The target is a DUF2793 domain-containing protein from Devosia.

Target sequence: MLFPDLPDRQRATLLTVSERLVVYKVYETAMITDGKVFAEAGTVYGDPKCAAIADDESWCAVGGASVWVRVAPPRGDVLKSEGVRLHHVPELRWIEALWPLGDRLLGFVCVDGGRRRIGALDVDRLAIEFEI

Starting binder sequence: MRRRRRRRESKRILVDFIRRIQNSPPEEFEEIIKEALEEAEEVGDEELVEALEEALEILSDPDTDKEEFRIEVSADFLNLLFRRMRQ

Predicted complex (target, then binder):
Amino acid sequence: MLFPDLPDRQRATLLTVSERLVVYKVYETAMITDGKVFAEAGTVYGDPKCAAIADDESWCAVGGASVWVRVAPPRGDVLKSEGVRLHHVPELRWIEALWPLGDRLLGFVCVDGGRRRIGALDVDRLAIEFEI
Amino acid sequence: MRRRRRRRESKRILVDFIRRIQNSPPEEFEEIIKEALEEAEEVGDEELVEALEEALEILSDPDTDKEEFRIEVSADFLNLLFRRMRQ
Repeated sequence: MLFPDLPDRQRATLLTVSERLVVYKVYETAMITDGKVFAEAGTVYGDPKCAAIADDESWCAVGGASVWVRVAPPRGDVLKSEGVRLHHVPELRWIEALWPLGDRLLGFVCVDGGRRRIGALDVDRLAIEFEI
Repeated sequence: MRRRRRRRESKRILVDFIRRIQNSPPEEFEEIIKEALEEAEEVGDEELVEALEEALEILSDPDTDKEEFRIEVSADFLNLLFRRMRQ
């Protein structure tokens, strides 16, 4: 079989695309694929809402109630890397948007109590670099 | 150069189409398909043209359940995207 079908024709929602990779979700599970390998990208408590992939595909992230980040080791592939859930960064909750920034930064928008917060996370330190 | 540009444009058309079907109200499906079809014809992607024509034919059936259409078409075009990524 050269063309995998989505299992059980469940609702699959595209989250983001890069040159080689697609991040999508099925129910509460975020998936990442290059078309050949299909891996779970992470769980963010409830529905994944958004995702980001670095321009060089060296890392990716999935966001919803929380954030999962996957960072490829040197010469590694993000598809085969383990992710880290950032439940110890309380500012990163209720994510509404994610996007890649240069310099290994993950842009984010989160909404807490009706207030929007916008900033950048350093994906190597797993810590907020700045907020606007 | 021209062949790589066509593949990138076909991918953009396909990705945009999937996103629009997934996130738009059903009354917009016909317009979404027709716009994607026009773009697919312009770049000469016959396989994508045929897939979009089939989707339009299914949508034209008044008995088609629009939410099942969304699910089935989304899955079909995602599978097409995955197949092309392998090549």

All structures and outcomes described here are computed rather than measured, and come from assessing the interface in predicted models of the complex.

The first variant changes Glu72 to Tyr in the binder's fourth helix, where the glutamate forms a salt bridge with target Arg9. The modelled interface is essentially unchanged in quality, and the starting binder remains the working design. The tyrosine lies against target Phe3, so aromatic packing may compensate for the lost charge pair.

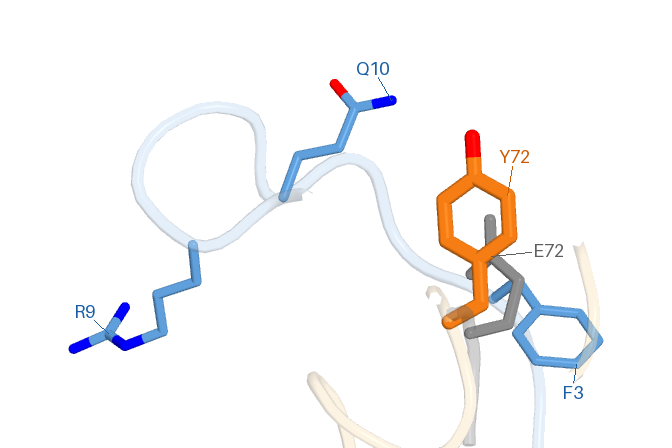
Glu72 to Tyr near target Phe3, Arg9 and Gln10, with the old side chain gray, the new one orange and target residues blue. Throughout, dashed lines are the polar contacts of just the one model drawn; the text follows the consensus of the predictions, so the two can differ.

Further along that helix, Met85 to Ala is combined with Arg86 to Ser. The methionine rests on target Leu21, Val22, Asp34 and Gly35, while the arginine touches Gly35 and Lys36 and hydrogen-bonds to the Gly35 backbone. The pair is predicted to destabilize the complex severely and is discarded. Neither new residue holds a steady contact, and the binder shifts. Losing the methionine's hydrophobic bulk is a plausible cause, although the two effects cannot be separated.

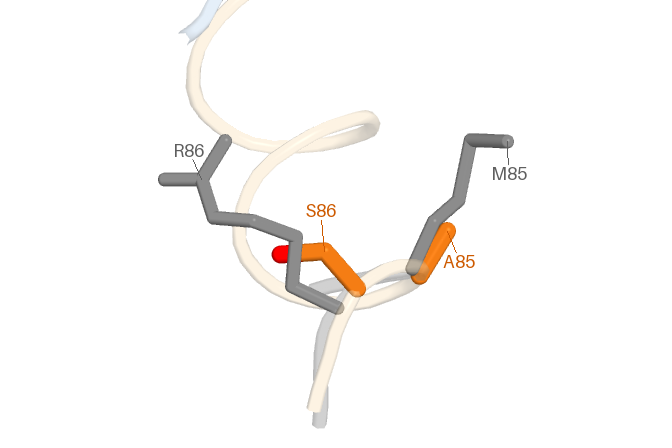
Met85 to Ala and Arg86 to Ser, with the two binders overlaid and no target residue near enough to draw.

Ile71 to Tyr replaces a fourth-helix side chain that leans on target Arg11. This variant comes out behind in the prediction and is dropped. Tyrosine still meets Arg11, while binder Met85 loses touch with target Gly35. The ring may be too bulky here, but the contacts give no clear explanation.

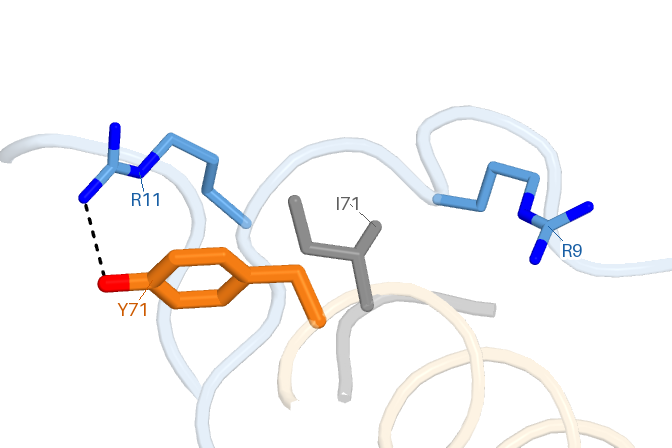
Ile71 to Tyr beside target Arg9 and Arg11.

Arg86 to Gly, made alone, removes the side chain that meets the target loop at Gly35 and Lys36. It is predicted to boost binding and enters the working design. Glycine only grazes that loop, and binder Leu78 and Asn79 also lose contacts, so the gain is not obvious from the structure. Removing a positive charge beside Lys36 may help. The result also points to Met85 as the likelier source of the earlier pair's loss.

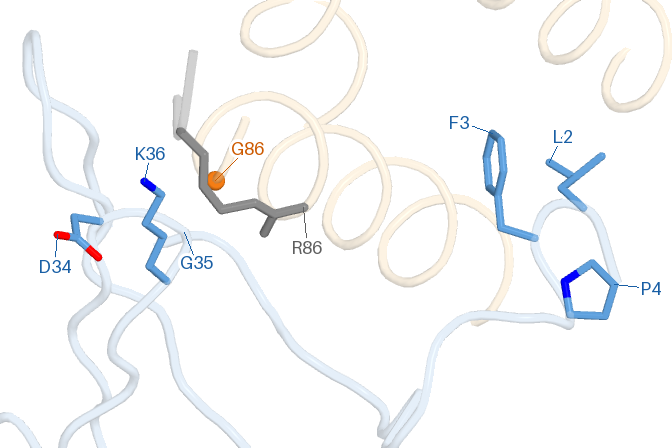
Arg86 to Gly with target Asp34, Gly35 and Lys36, as well as Leu2, Phe3 and Pro4.

In the first helix, Ile18 to Val shortens a residue that sits against Leu14 on a target strand. Predicted binding holds level, and isoleucine is retained. Valine still reaches Leu14, suggesting that the smaller β-branched side chain suffices.

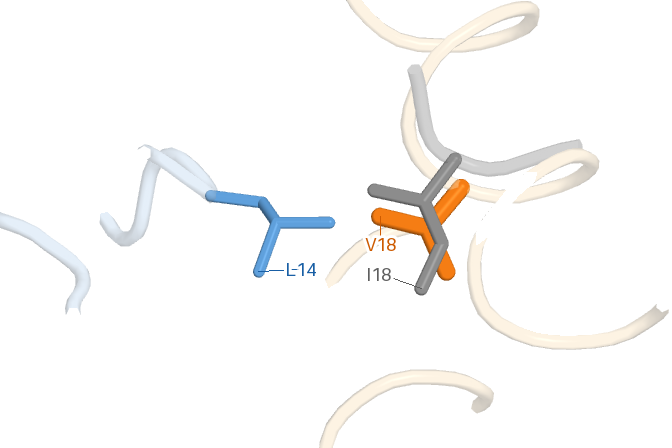
Ile18 to Val against target Leu14.

Glu68 to Gln neutralizes a fourth-helix residue with no stable target contact. The variant comes out even in the prediction and is not adopted. Glutamine merely brushes target Gln10, and new packing by binder Ile71 and Ala75 brings no evident benefit.

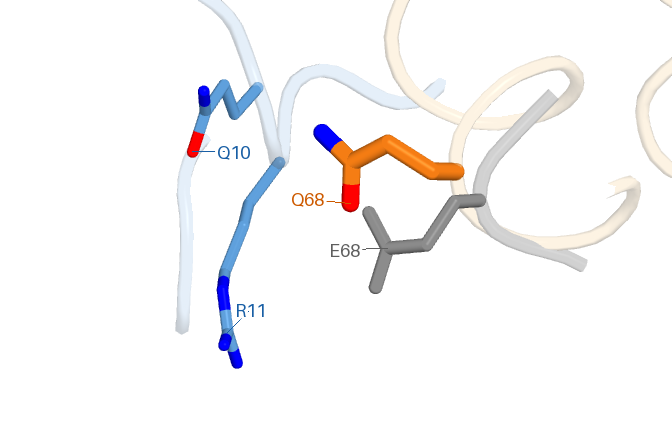
Glu68 to Gln near target Gln10 and Arg11.

Asn79 to Tyr alters a residue of the same helix that now only skims target Leu6 and Arg9. The modelled interface improves, and Tyr79 is carried forward. The tyrosine packs against Arg9, probably because its broad ring offers the long arginine side chain a surface that asparagine cannot.

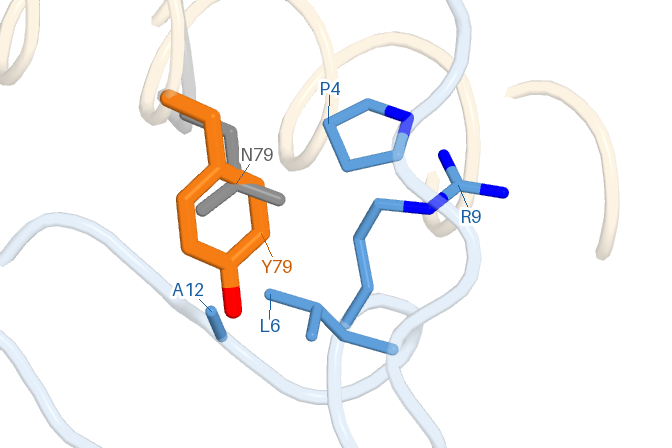
Asn79 to Tyr among target Pro4, Leu6, Arg9 and Ala12.

In the third helix, Glu54 to Tyr changes a residue in faint contact with target Met1. The complex is predicted to be about as stable as before, so glutamate stays. The ring settles on target Leu2, but this contact with the target's N-terminal tail seems to add little.

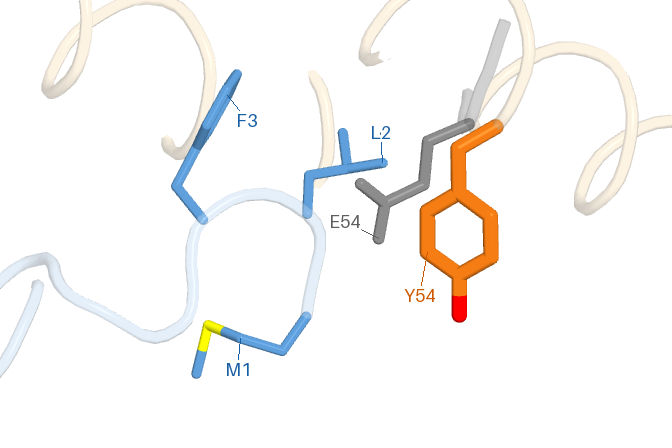
Glu54 to Tyr beside target Met1, Leu2 and Phe3.

Ser74 to Phe enlarges a fourth-helix residue that lightly touches target Ala12. This is predicted to diminish binding sharply, and serine is kept. Phenylalanine reaches target Ala12 and Tyr24, but the binder moves, losing the salt bridge from its Asp76 to target Arg9 and bringing its Arg70 near the like-charged target Arg11. The ring apparently needs more room than the original arrangement allows.

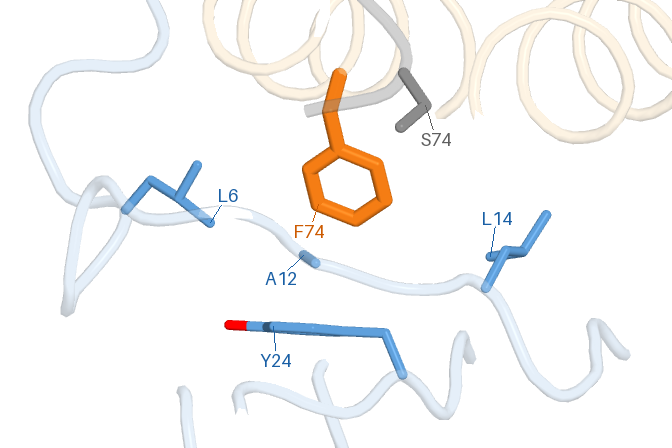
Ser74 to Phe among target Leu6, Ala12, Leu14 and Tyr24.

Gln22 to His replaces a first-helix residue that lies against target Leu14 and hydrogen-bonds to its backbone. The modelled interface deteriorates greatly, and the substitution is rejected. No reliable binding arrangement emerges, so new contacts cannot be assigned. The shorter, stiffer histidine may be unable to meet the strand backbone as glutamine does.

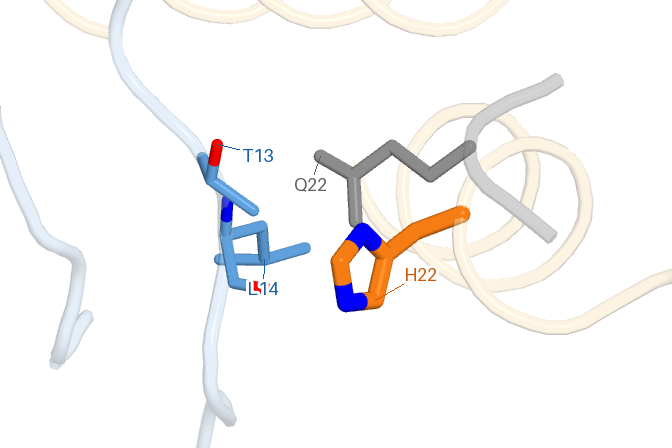
Gln22 to His with target Thr13 and Leu14.

The next variant pairs Ala75 to Thr with Phe82 to Ile, both in the fourth helix. The alanine only glances off target Arg9, Gln10 and Ala12, whereas the phenylalanine occupies a patch formed by Val22, Tyr24, Thr33 and Phe38. Together they are predicted to stabilize the complex, and both join the working design. Threonine packs against Arg11 and hydrogen-bonds to the Ala12 backbone, while isoleucine keeps all four of phenylalanine's partners. Binder Val73 and Asp76 also engage target Leu2, and binder Leu81 reaches Val22. The added hydrogen bond or a closer hydrophobic fit could be responsible, since neither substitution is tested alone.

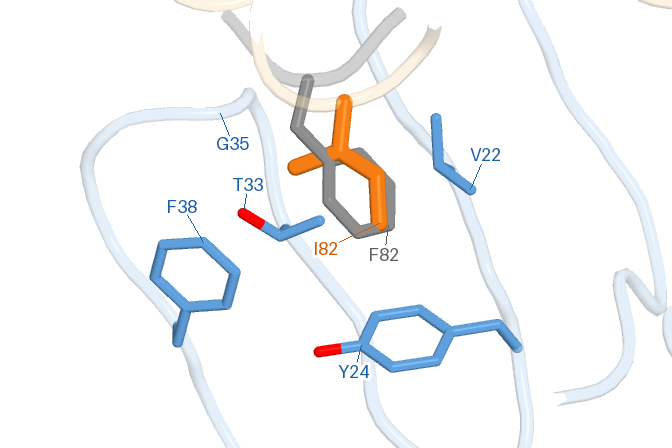
Phe82 to Ile among target Val22, Tyr24, Thr33, Gly35 and Phe38.

Glu54 to Asp shortens a side chain that by now rests on target Leu2. The prediction shows no appreciable difference, and the working design stands. Aspartate preserves the contact, consistent with a position that makes few demands.

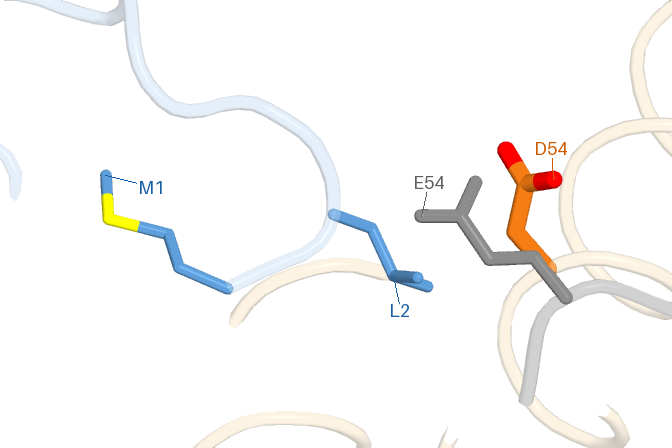
Glu54 to Asp beside target Met1 and Leu2.

Ile71 to Val is then combined with Gly86 to Ala. The isoleucine contacts target Arg11, and the glycine hardly meets the loop from Asp34 to Lys36. Predicted binding is neither boosted nor diminished, and neither substitution is kept. Valine maintains the Arg11 contact, and alanine nestles against Gly35 and Lys36. Compact residues seem acceptable at both sites, though opposing effects could cancel.

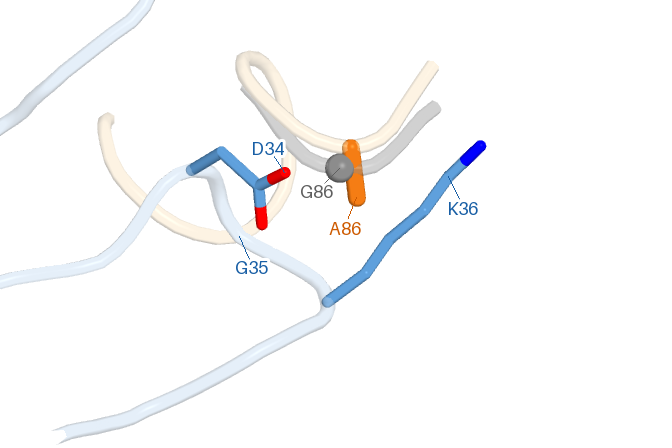
Gly86 to Ala with target Asp34, Gly35 and Lys36.

Lys11 to Arg, in the first helix, is made together with Glu54 to Phe. The lysine hydrogen-bonds to the backbones of target Ser18 and Glu19, and the glutamate touches Leu2. The variant comes out level in the prediction and is set aside. Arginine retains both hydrogen bonds and adds packing and a salt bridge with Glu19, while phenylalanine stays on Leu2. The new charge pair may gain little over interactions with the surrounding water.

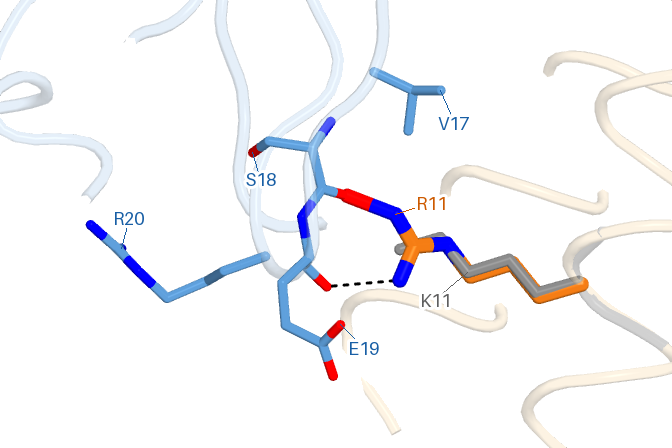
Lys11 to Arg near target Val17, Ser18, Glu19 and Arg20.

Ile18 to Leu changes the branching of the first-helix side chain that meets target Leu14. The modelled interface deteriorates markedly, so isoleucine remains. Leucine still contacts Leu14, but the binder is displaced and its Lys11 loses the hydrogen bonds to target Ser18 and Glu19. Because valine is tolerated, shape probably matters here more than hydrophobicity alone.

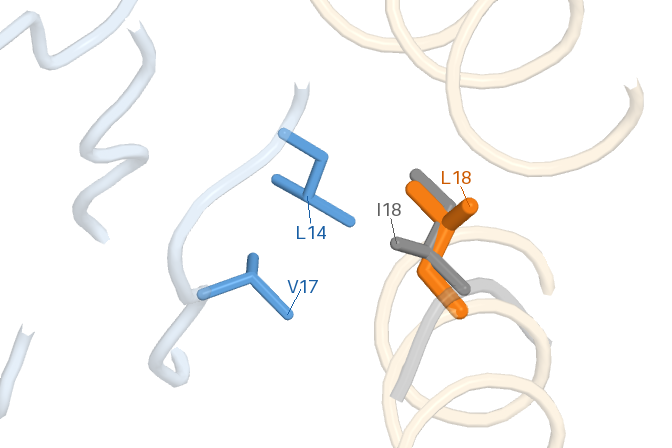
Ile18 to Leu near target Leu14 and Val17, with the two binders overlaid.

Glu72 to Leu replaces a residue that now touches target Met1 and forms a salt bridge with Arg11. The variant falls far behind in the prediction and is not retained. Leucine finds no lasting partner, and the binder repositions, breaking hydrogen bonds from its Lys11 to target Ser18 and its Gln22 to target Leu14. Tyrosine is tolerated in the starting binder, so charge alone may not explain this. Leucine may fail to supply any replacement contact, or the site may have become more demanding.

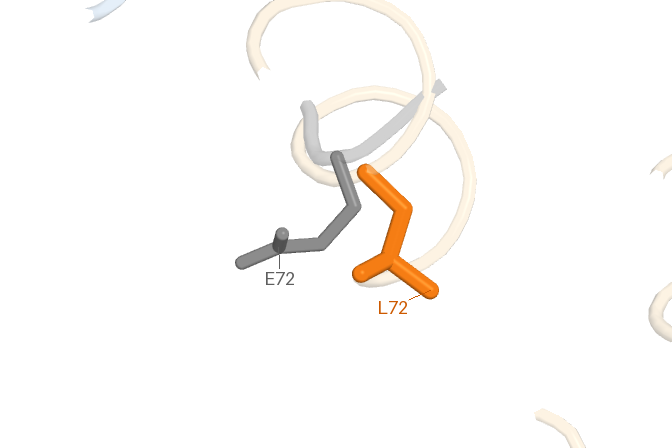
Glu72 to Leu, with the two binders overlaid and no target residue within drawing range.

Leu78 to Tyr changes a fourth-helix residue seated among target Ala12, Thr13, Leu14 and Tyr24. It is predicted to destabilize the complex strongly, and leucine is kept. The model yields no dependable placement of the binder, possibly because this enclosed site cannot accommodate a larger ring with a polar hydroxyl.

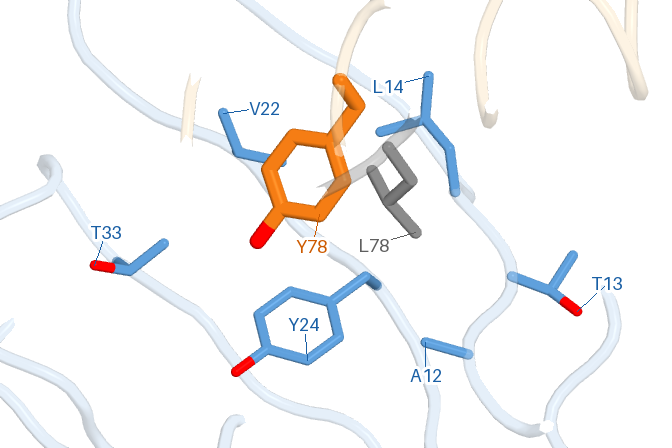
Leu78 to Tyr among target Ala12, Thr13, Leu14, Val22, Tyr24 and Thr33.

The best design overall carries Ala75 to Thr, Asn79 to Tyr, Phe82 to Ile and Arg86 to Gly. It comes out far ahead of the starting binder in the prediction, with a confidently modelled interface.

Final binder sequence: MRRRRRRRESKRILVDFIRRIQNSPPEEFEEIIKEALEEAEEVGDEELVEALEEALEILSDPDTDKEEFRIEVSTDFLYLLIRRMGQ

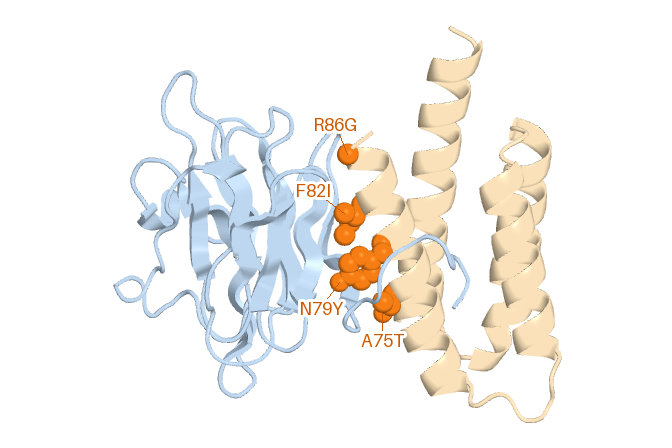
The final complex, with the target pale blue, the binder pale orange and side chains that differ from the start as orange spheres.

Against this target, the predictions favor a fourth helix that lays hydrophobic side chains across the strands: leucine at binder position 78 by target Ala12, Leu14 and Tyr24, isoleucine at 82 by Val22, Tyr24, Thr33 and Phe38, and probably methionine at 85 by Leu21 and Val22. They also favor tyrosine at 79 against target Arg9 and, in combination with Ile82, threonine at 75 bonding to the Ala12 backbone. Position 86 does best small, and position 72 is best left as glutamate facing target Arg11. On the first helix, the models favor a positive residue at 11 and glutamine at 22 to hydrogen-bond to the target backbone, with isoleucine or valine at 18. Position 54 accepts varied chemistry. The predictions argue against aromatic rings at 71, 74 and 78, histidine at 22, leucine at 18 or 72, and shortening 85 and 86 together.